# Fitting a two-helix minibinder to a HEPN domain protein

A lone tryptophan marks one end of the binding site on our target, a HEPN domain-containing protein from Bacillota. From there the site runs along a helical surface where greasy side chains mingle with lysines and arginines.

The target sequence: MHIWMVLSLKILWRKESLFMSTIYSRSLVMFEQSKNALGKIADDDAYLDVACFEAQQAIEFLMKAILMEYGIPYNRTHDIRYLLNLLIETGFEFDKQDSLDLLADTITNWEQGSRYGKGIRVSVQTVQRVHNIYLSLNEAFLKIQEKNNL

The starting binder, 71 residues long: NSSSFDLSSAEINEEFAEEFEEIFGEELEELEEMAEELAKSGEISEEQLAELEELFEDVKEEFEFFMDDLQ

This is the structural model for those sequences.
């Protein structure tokens, strides 16, 4: 009884650790790439579209990492509004929550517009606001992990 | 904020798949052998062994869904 329970818990814990570290790493890469692309706009306006797409990806993957930390299942999606609604239901709070609520549908469209080659009409300032939302989410995520990791 | 990551998205996905196969390909075999020995000794039942094997399959299925989500 105890031994097979221990084996089952070890398998589940290792799976969750591996999946969590992977999706969080993906969010960090996308955030760095979005910041880098934003810095290249003077060279080519197309980098604004890239920065938007990568910012959407960074937010999406970070929100999924947070949901995984709470043990909340989520559907395969790029819909930031959907993910935000799930986060709110957990009681998760962060400083830029009102900003994310305002921009959730806009950020969602950045994935669709970039993927299908449609123009994205957004200011540099809007992308910078999304980068600040990412930092706020990441700060809150790291605090939760520190508290849970013991 | 972390500058230690030089990996691309594709490289992260490849490393994840490799690590999953190492952990769950090799370690699942070791755990399955251990579970069979425990069933022979009577420490776990045949029903408990079947539950553990189902967990291994569920983990493999979750891996496939997760890989698709990272695409």
């Amino acid at each position: 009884m105890h031994i097979w329970m221990v084996l089952s818990l070890k398998i589940l814990w290792r799976k969750e650790s591996l999946f969590m570290s992977t999706i969080y790493s993906r969010s960090l890469v996308m955030f760095e790439q979005s910041k880098n692309a934003l810095g290249k706009i003077a060279d080519d306006d197309a980098y604004l579209d890239v920065a938007c797409f990568e910012a959407q990806q960074a937010i999406e993957f970070l929100m999924k990492a947070i949901l995984m930390e709470y043990g909340i299942p989520y559907n395969r999606t790029h819909d930031i509004r959907y993910l935000l609604n799930l986060l709110i239901e957990t009681g998760f709070e962060f400083d830029k929550q009102d900003s994310l609520d305002l921009l959730a549908d806009t950020i969602t469209n950045w994935e669709q517009g970039s993927r299908y080659g449609k123009g994205i009409r957004v200011s540099v300032q809007t992308v910078q606001r999304v980068h600040n939302i990412y930092l706020s989410l990441n700060e809150a995520f790291l605090k939760i992990q520190e508290k849970n990791n013991l | 904020n972390s500058s230690s990551f030089d990996l691309s998205s594709a490289e992260i996905n490849e490393e994840f798949a490799e690590e999953f196969e190492e952990i769950f390909g090799e370690e699942l075999e070791e755990l399955e052998e251990m579970a069979e020995e425990l069933a022979k000794s009577g420490e776990i039942s045949e029903e408990q062994l079947a539950e553990l094997e189902e967990l291994f399959e569920d983990v493999k299925e979750e891996f496939e869904f997760f890989m698709d989500d990272l695409q």

Every structure and binding change here is a computational prediction, not an experimental observation.

The binder lays two helices along the site. Its I44 and Q48 meet target W4, its L31, L55 and F56 gather around target I11, and its F16, F20 and F66 cover target F19 and T22. Each step makes three changes to the best binder so far, called the reference.

## The hydrophobic face and its margins

Does S2I/L28I/D58S hurt or help predicted binding? It hurts badly. None of these binder positions has a steady target contact beforehand, yet the variant cannot be placed on the target with confidence. The contacts do not explain the loss.

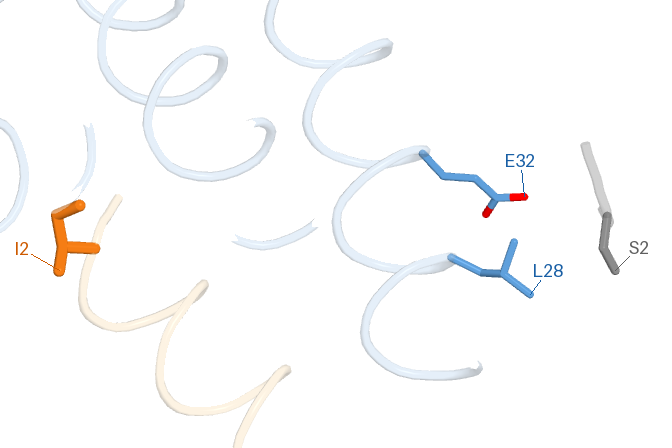
S2I overlaid on the reference pose near target L28 and E32, with the old side chain gray, the new one orange and target residues blue. Throughout, dashed lines are the polar contacts of just the one model drawn; only those that persist from model to model count as bonds in the text.

If F5Y/L31N/F66L were the only difference from the reference, would predicted binding stay the same? No, it would fall sharply. In the reference, F5 touches target L28, L31 touches target I11, and F66 spans target F19, T22 and I23. No reliable complex emerges, perhaps because a polar asparagine and a smaller leucine weaken two greasy patches at once.

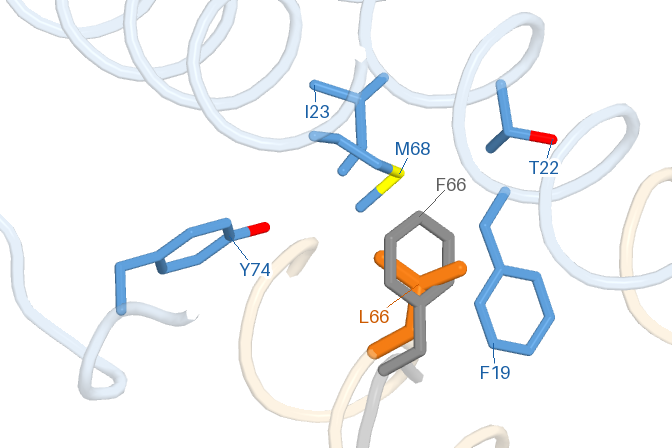
F66L beside target F19, T22 and I23.

Is predicted binding preserved, improved or reduced after L31H/L38F/E51R? Greatly reduced, with no dependable placement. The two leucines had rested on target I11 and I3, while E51 only grazed target W4. Rigid rings may fit those spots poorly, and arginine adds positive charge near an already basic helix.

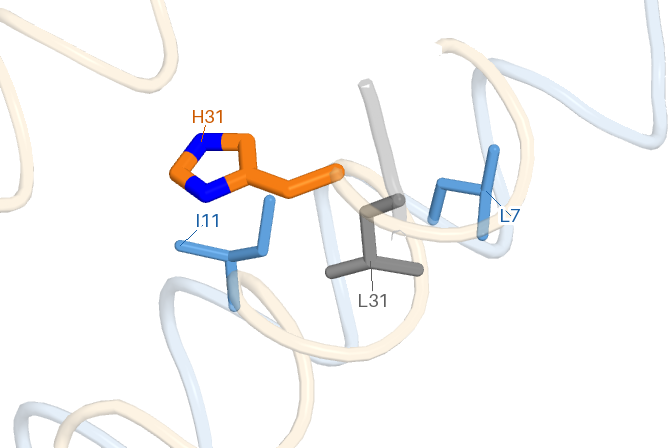
L31H overlaid on the reference pose near target L7 and I11.

Does I12M/M34Y/F66W help or hurt binding in the model? It hurts severely, leaving the binder's position uncertain. I12 had met target S25, R26 and V29, and M34 had met target L7. All three replacements are longer or bulkier, so crowding is a plausible cause.

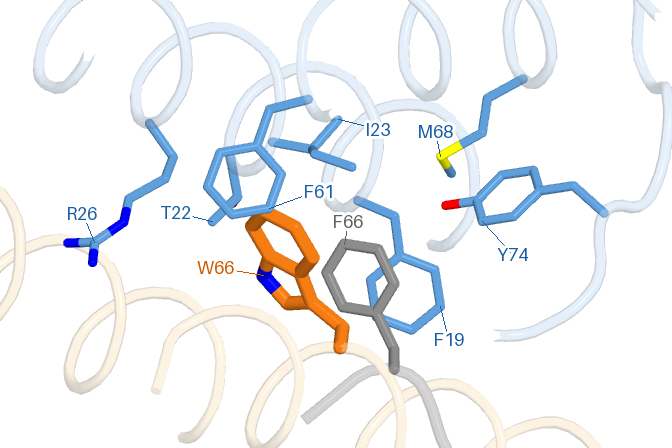
F66W among target F19, T22, I23 and R26.

## Along the target's basic stretch

With E27M/M34E/E62D as the only difference, would predicted binding stay the same? No, it would rise greatly, and this variant becomes the reference. Binder position 27 trades a salt bridge with target R14 for methionine packing against target R14, K15 and L18. E34 keeps the contact with target L7 and adds a salt bridge to target K10. The shorter D62 still pairs with target K15 and now lies against target F19.

Lysine and arginine have greasy stems as well as charged tips, and this arrangement seems to use both. The whole binder also shifts, bringing its I23 onto target L18, so no single change can take the credit.

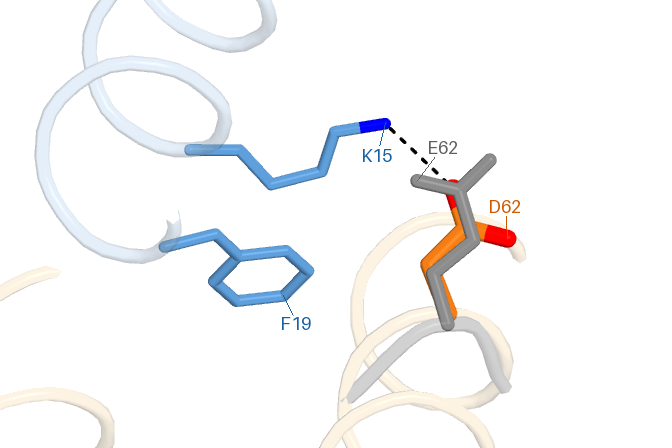
E62D beside target K15 and F19.

## The aromatic patches

Does F5S/F20L/F66V leave predicted binding preserved, improved or reduced? Reduced. Serine gives up F5's packing on target Y47 and V50 and merely brushes target K40. L20 keeps target L18 and T22, while V66 holds target F19 and I23 but loses T22. Removing three rings together probably leaves less surface buried.

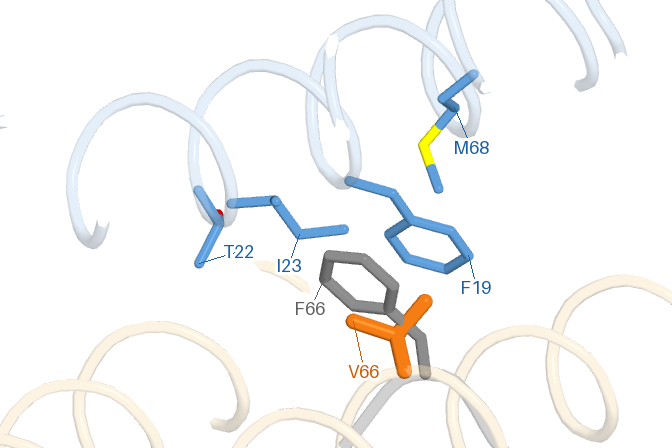
F66V beside target F19, T22 and I23.

Is E51L/L52R/F66E expected to hurt or help binding? It hurts a great deal, and no convincing complex forms. E51 had leaned on target W4, and L52 on target S8. Arginine may crowd the latter spot, while glutamate at 66 would face target F19 and I23, which offer its charge no partner.

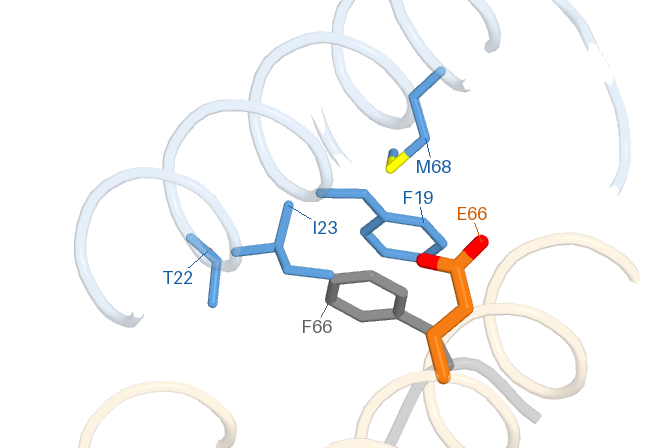
F66E overlaid on the reference pose near target F19, T22 and I23.

Would predicted binding hold steady with just N1A/F16W/Q48R? No, it would drop steeply. Binder position 1 stays out of contact, and R48 still meets target W4. W16 keeps target R26 but loses the phenylalanine's contact with target T22. The larger ring may sit badly, though these modest differences hardly explain so large a drop.

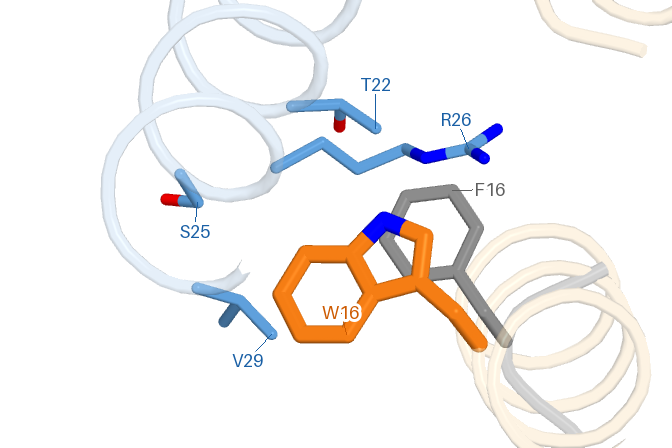
F16W beside target T22, S25, R26 and V29.

Is modelled binding preserved, improved or reduced by F5I/M27I/E34Q? Much reduced, with no trustworthy pose. Neutral glutamine cannot reproduce the salt bridge to target K10. The branched isoleucines may also be poor substitutes for F5 against target Y47 and V50, and for flexible M27 along target R14 and K15.

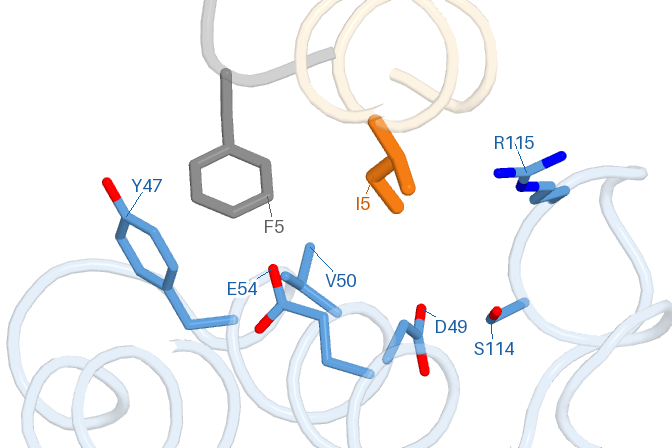
F5I overlaid on the reference pose near target Y47, V50 and E54.

## Around target I11 and its neighbours

Does F20L/L31A/D68E hurt or help predicted binding? Neither, so the reference stays. L20 keeps target L18 but loses T22, and A31 keeps target I11 but loses K10 and R14. Meanwhile E68 turns a glancing contact with target R76 into a salt bridge and a backbone hydrogen bond, and binder M27 and V59 reach target I11. Gains and losses may cancel.

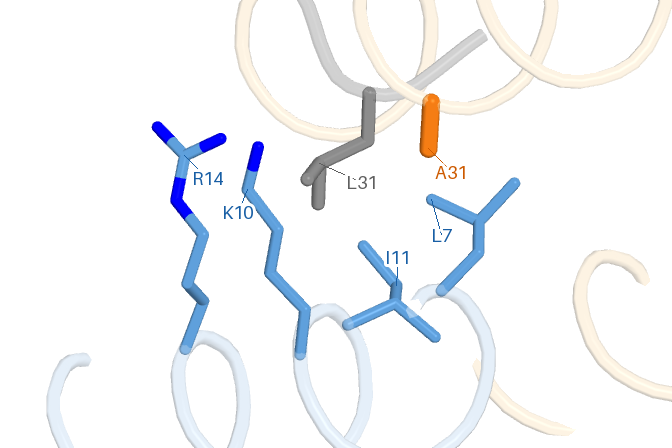
L31A among target L7, K10, I11 and R14.

If only E30K/Q48L/D62E changed, would predicted binding be the same? No, it would be far weaker, and the placement becomes unreliable. E30 had formed a salt bridge with target R14, so lysine probably turns attraction into repulsion. The changes to Q48, beside target W4, and D62, beside target K15 and F19, could also contribute.

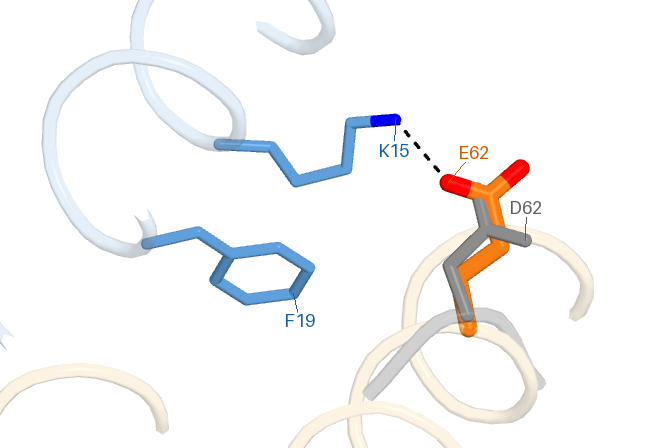
D62E beside target K15 and F19.

After E51D/L52E/V59Y, is computed binding preserved, improved or reduced? Heavily reduced. The original residues touched target W4, S8 and K15, respectively, and the variant finds no clear seat. Partly burying a charge at 52 and squeezing in a ring at 59 are both plausible costs.

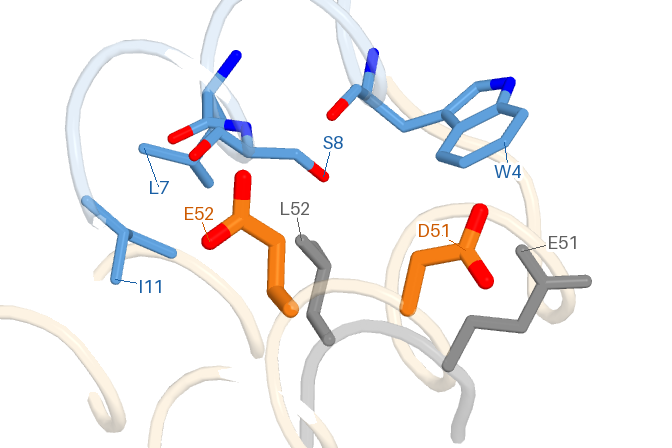
L52E and E51D overlaid on the reference pose near target W4, L7, S8 and I11.

Does F16G/L31Q/F63I help or hurt predicted binding? It hurts greatly, and the new contacts are uncertain. Glycine removes the ring that covered target T22 and R26, and may loosen the helix. Glutamine brings a polar group toward target I11, while isoleucine replaces a ring that met target F19.

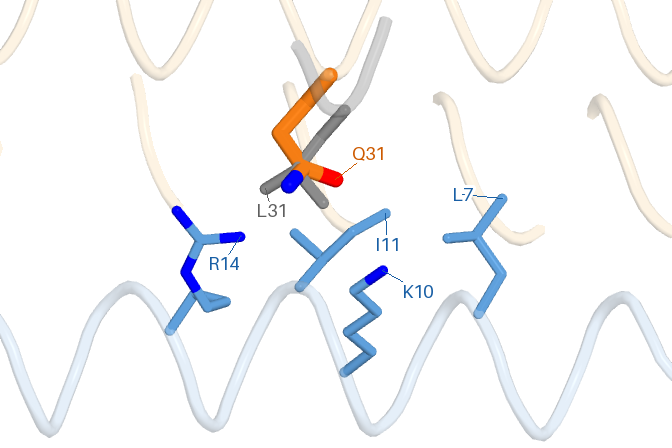
L31Q overlaid on the reference pose near target K10, I11 and R14.

## Around target L18 and F19

Would predicted binding remain the same with I12V/F24Y/Q48N alone? Yes, roughly, and the reference is kept. Binder position 12 only skims the target before and after, and N48 retains the contact with target W4. Y24 keeps target L18 but loses F19, which new packing elsewhere, such as binder L38 on target W4, may offset.

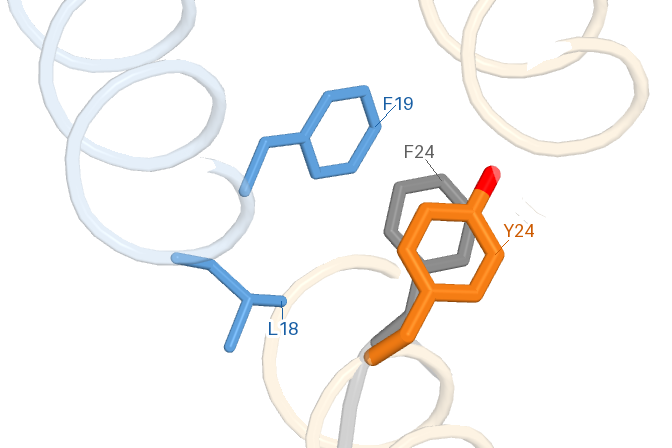
F24Y beside target L18 and F19.

Is predicted binding preserved, improved or reduced following F56L/F63R/F66M? Sharply reduced, with no credible docking. F56 had covered target I11, and F63 and F66 had shared target F19. Losing three rings while adding a charge probably disrupts the second helix's nonpolar face.

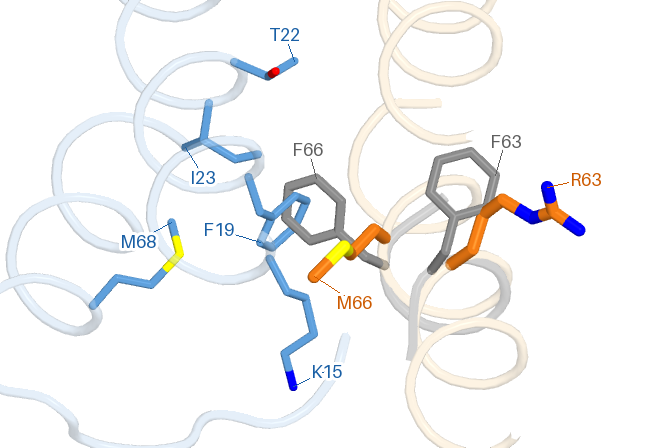
F66M and F63R near target K15, F19, T22 and I23.

Does F24M/M27R/F63N hurt or help modelled binding? It hurts badly, and the binder's location is left in doubt. Both phenylalanines had touched target F19. Arginine at 27 would also put a positive charge where methionine lay along target R14 and K15, a likely source of repulsion.

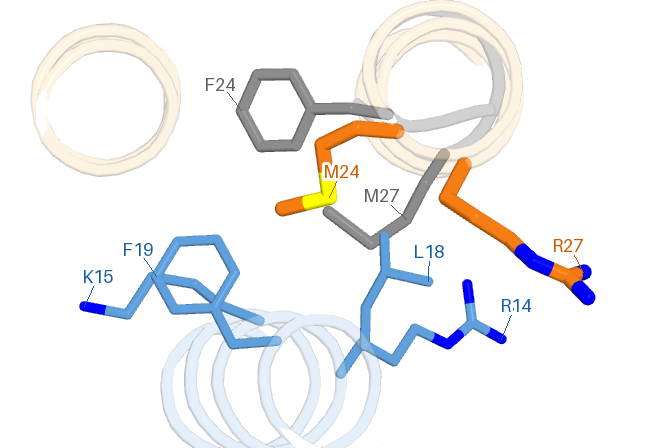
F24M and M27R near target R14, K15, L18 and F19.

If M27R/E34M/F66Y were the sole difference, would predicted binding be unchanged? No, it would plunge, with no well-defined complex. Arginine again faces the basic stretch, methionine cannot form E34's salt bridge to target K10, and tyrosine adds a hydroxyl near target F19 and I23. Any of these could matter.

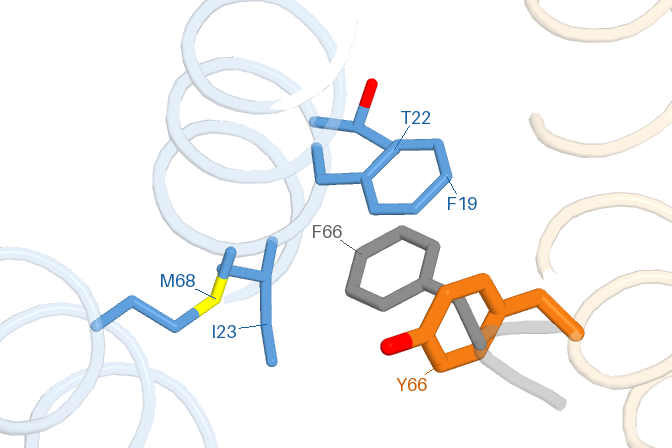
F66Y overlaid on the reference pose near target F19, T22 and I23.

Is predicted binding preserved, improved or reduced with S4F/I23E/F66V? Improved, and this variant becomes the reference. F4, like the serine before it, has no steady target contact. E23 lies against target L18 as isoleucine did, and V66 keeps target F19 and I23 while losing T22. Elsewhere, binder F65 gains packing on target Y74 and R76, and binder L70 gains a backbone hydrogen bond to target R26.

The smaller valine may let the end of the helix settle against the target's loop. But F66V also appeared in a losing step, with F5S/F20L, so it cannot be credited alone.

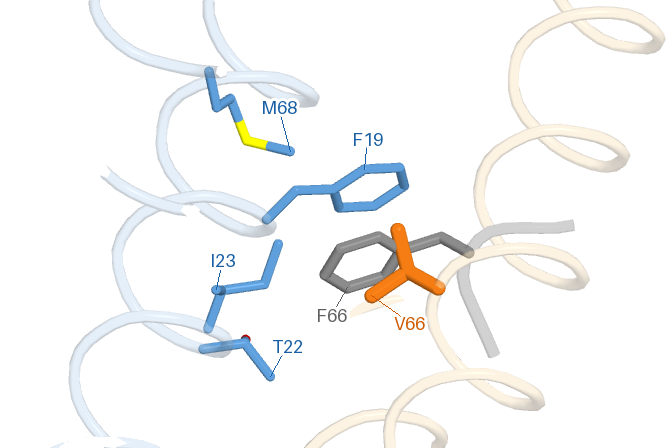
F66V beside target F19, T22, I23 and M68.

## What this target wants from a binder

The best design carries E27M/M34E/E62D and S4F/I23E/F66V, and is predicted to bind far better than the starting one.

Its sequence: NSSFFDLSSAEINEEFAEEFEEEFGEMLEELEEEAEELAKSGEISEEQLAELEELFEDVKEDFEFVMDDLQ

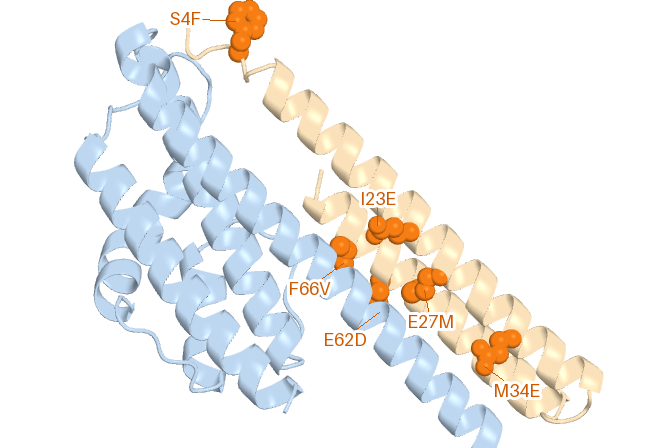
The final complex, with the target pale blue, the binder pale orange and side chains that differ from the start as orange spheres.

The predictions favor a long nonpolar face. Binder F16, F20 and F24 cover the target from L18 to R26, binder L31, L55 and F56 surround target I11, and binder I44 and Q48 meet target W4. At binder position 66, phenylalanine or valine can serve against target F19 and I23.

Along the basic stretch, they favor a flexible, uncharged methionine at binder position 27, flanked by acids: E34 for target K10, E30 for target R14 and D62 for target K15. At the binder's tail, F65 packs against target Y74 and R76, and D69 pairs with target K64.

They disfavor positive charge at binder positions 27 and 30, charged or polar replacements at 31, 52, 63 and 66, and larger rings at 16 and 66. Because the changes always came in threes, each of these preferences is an inference from combinations.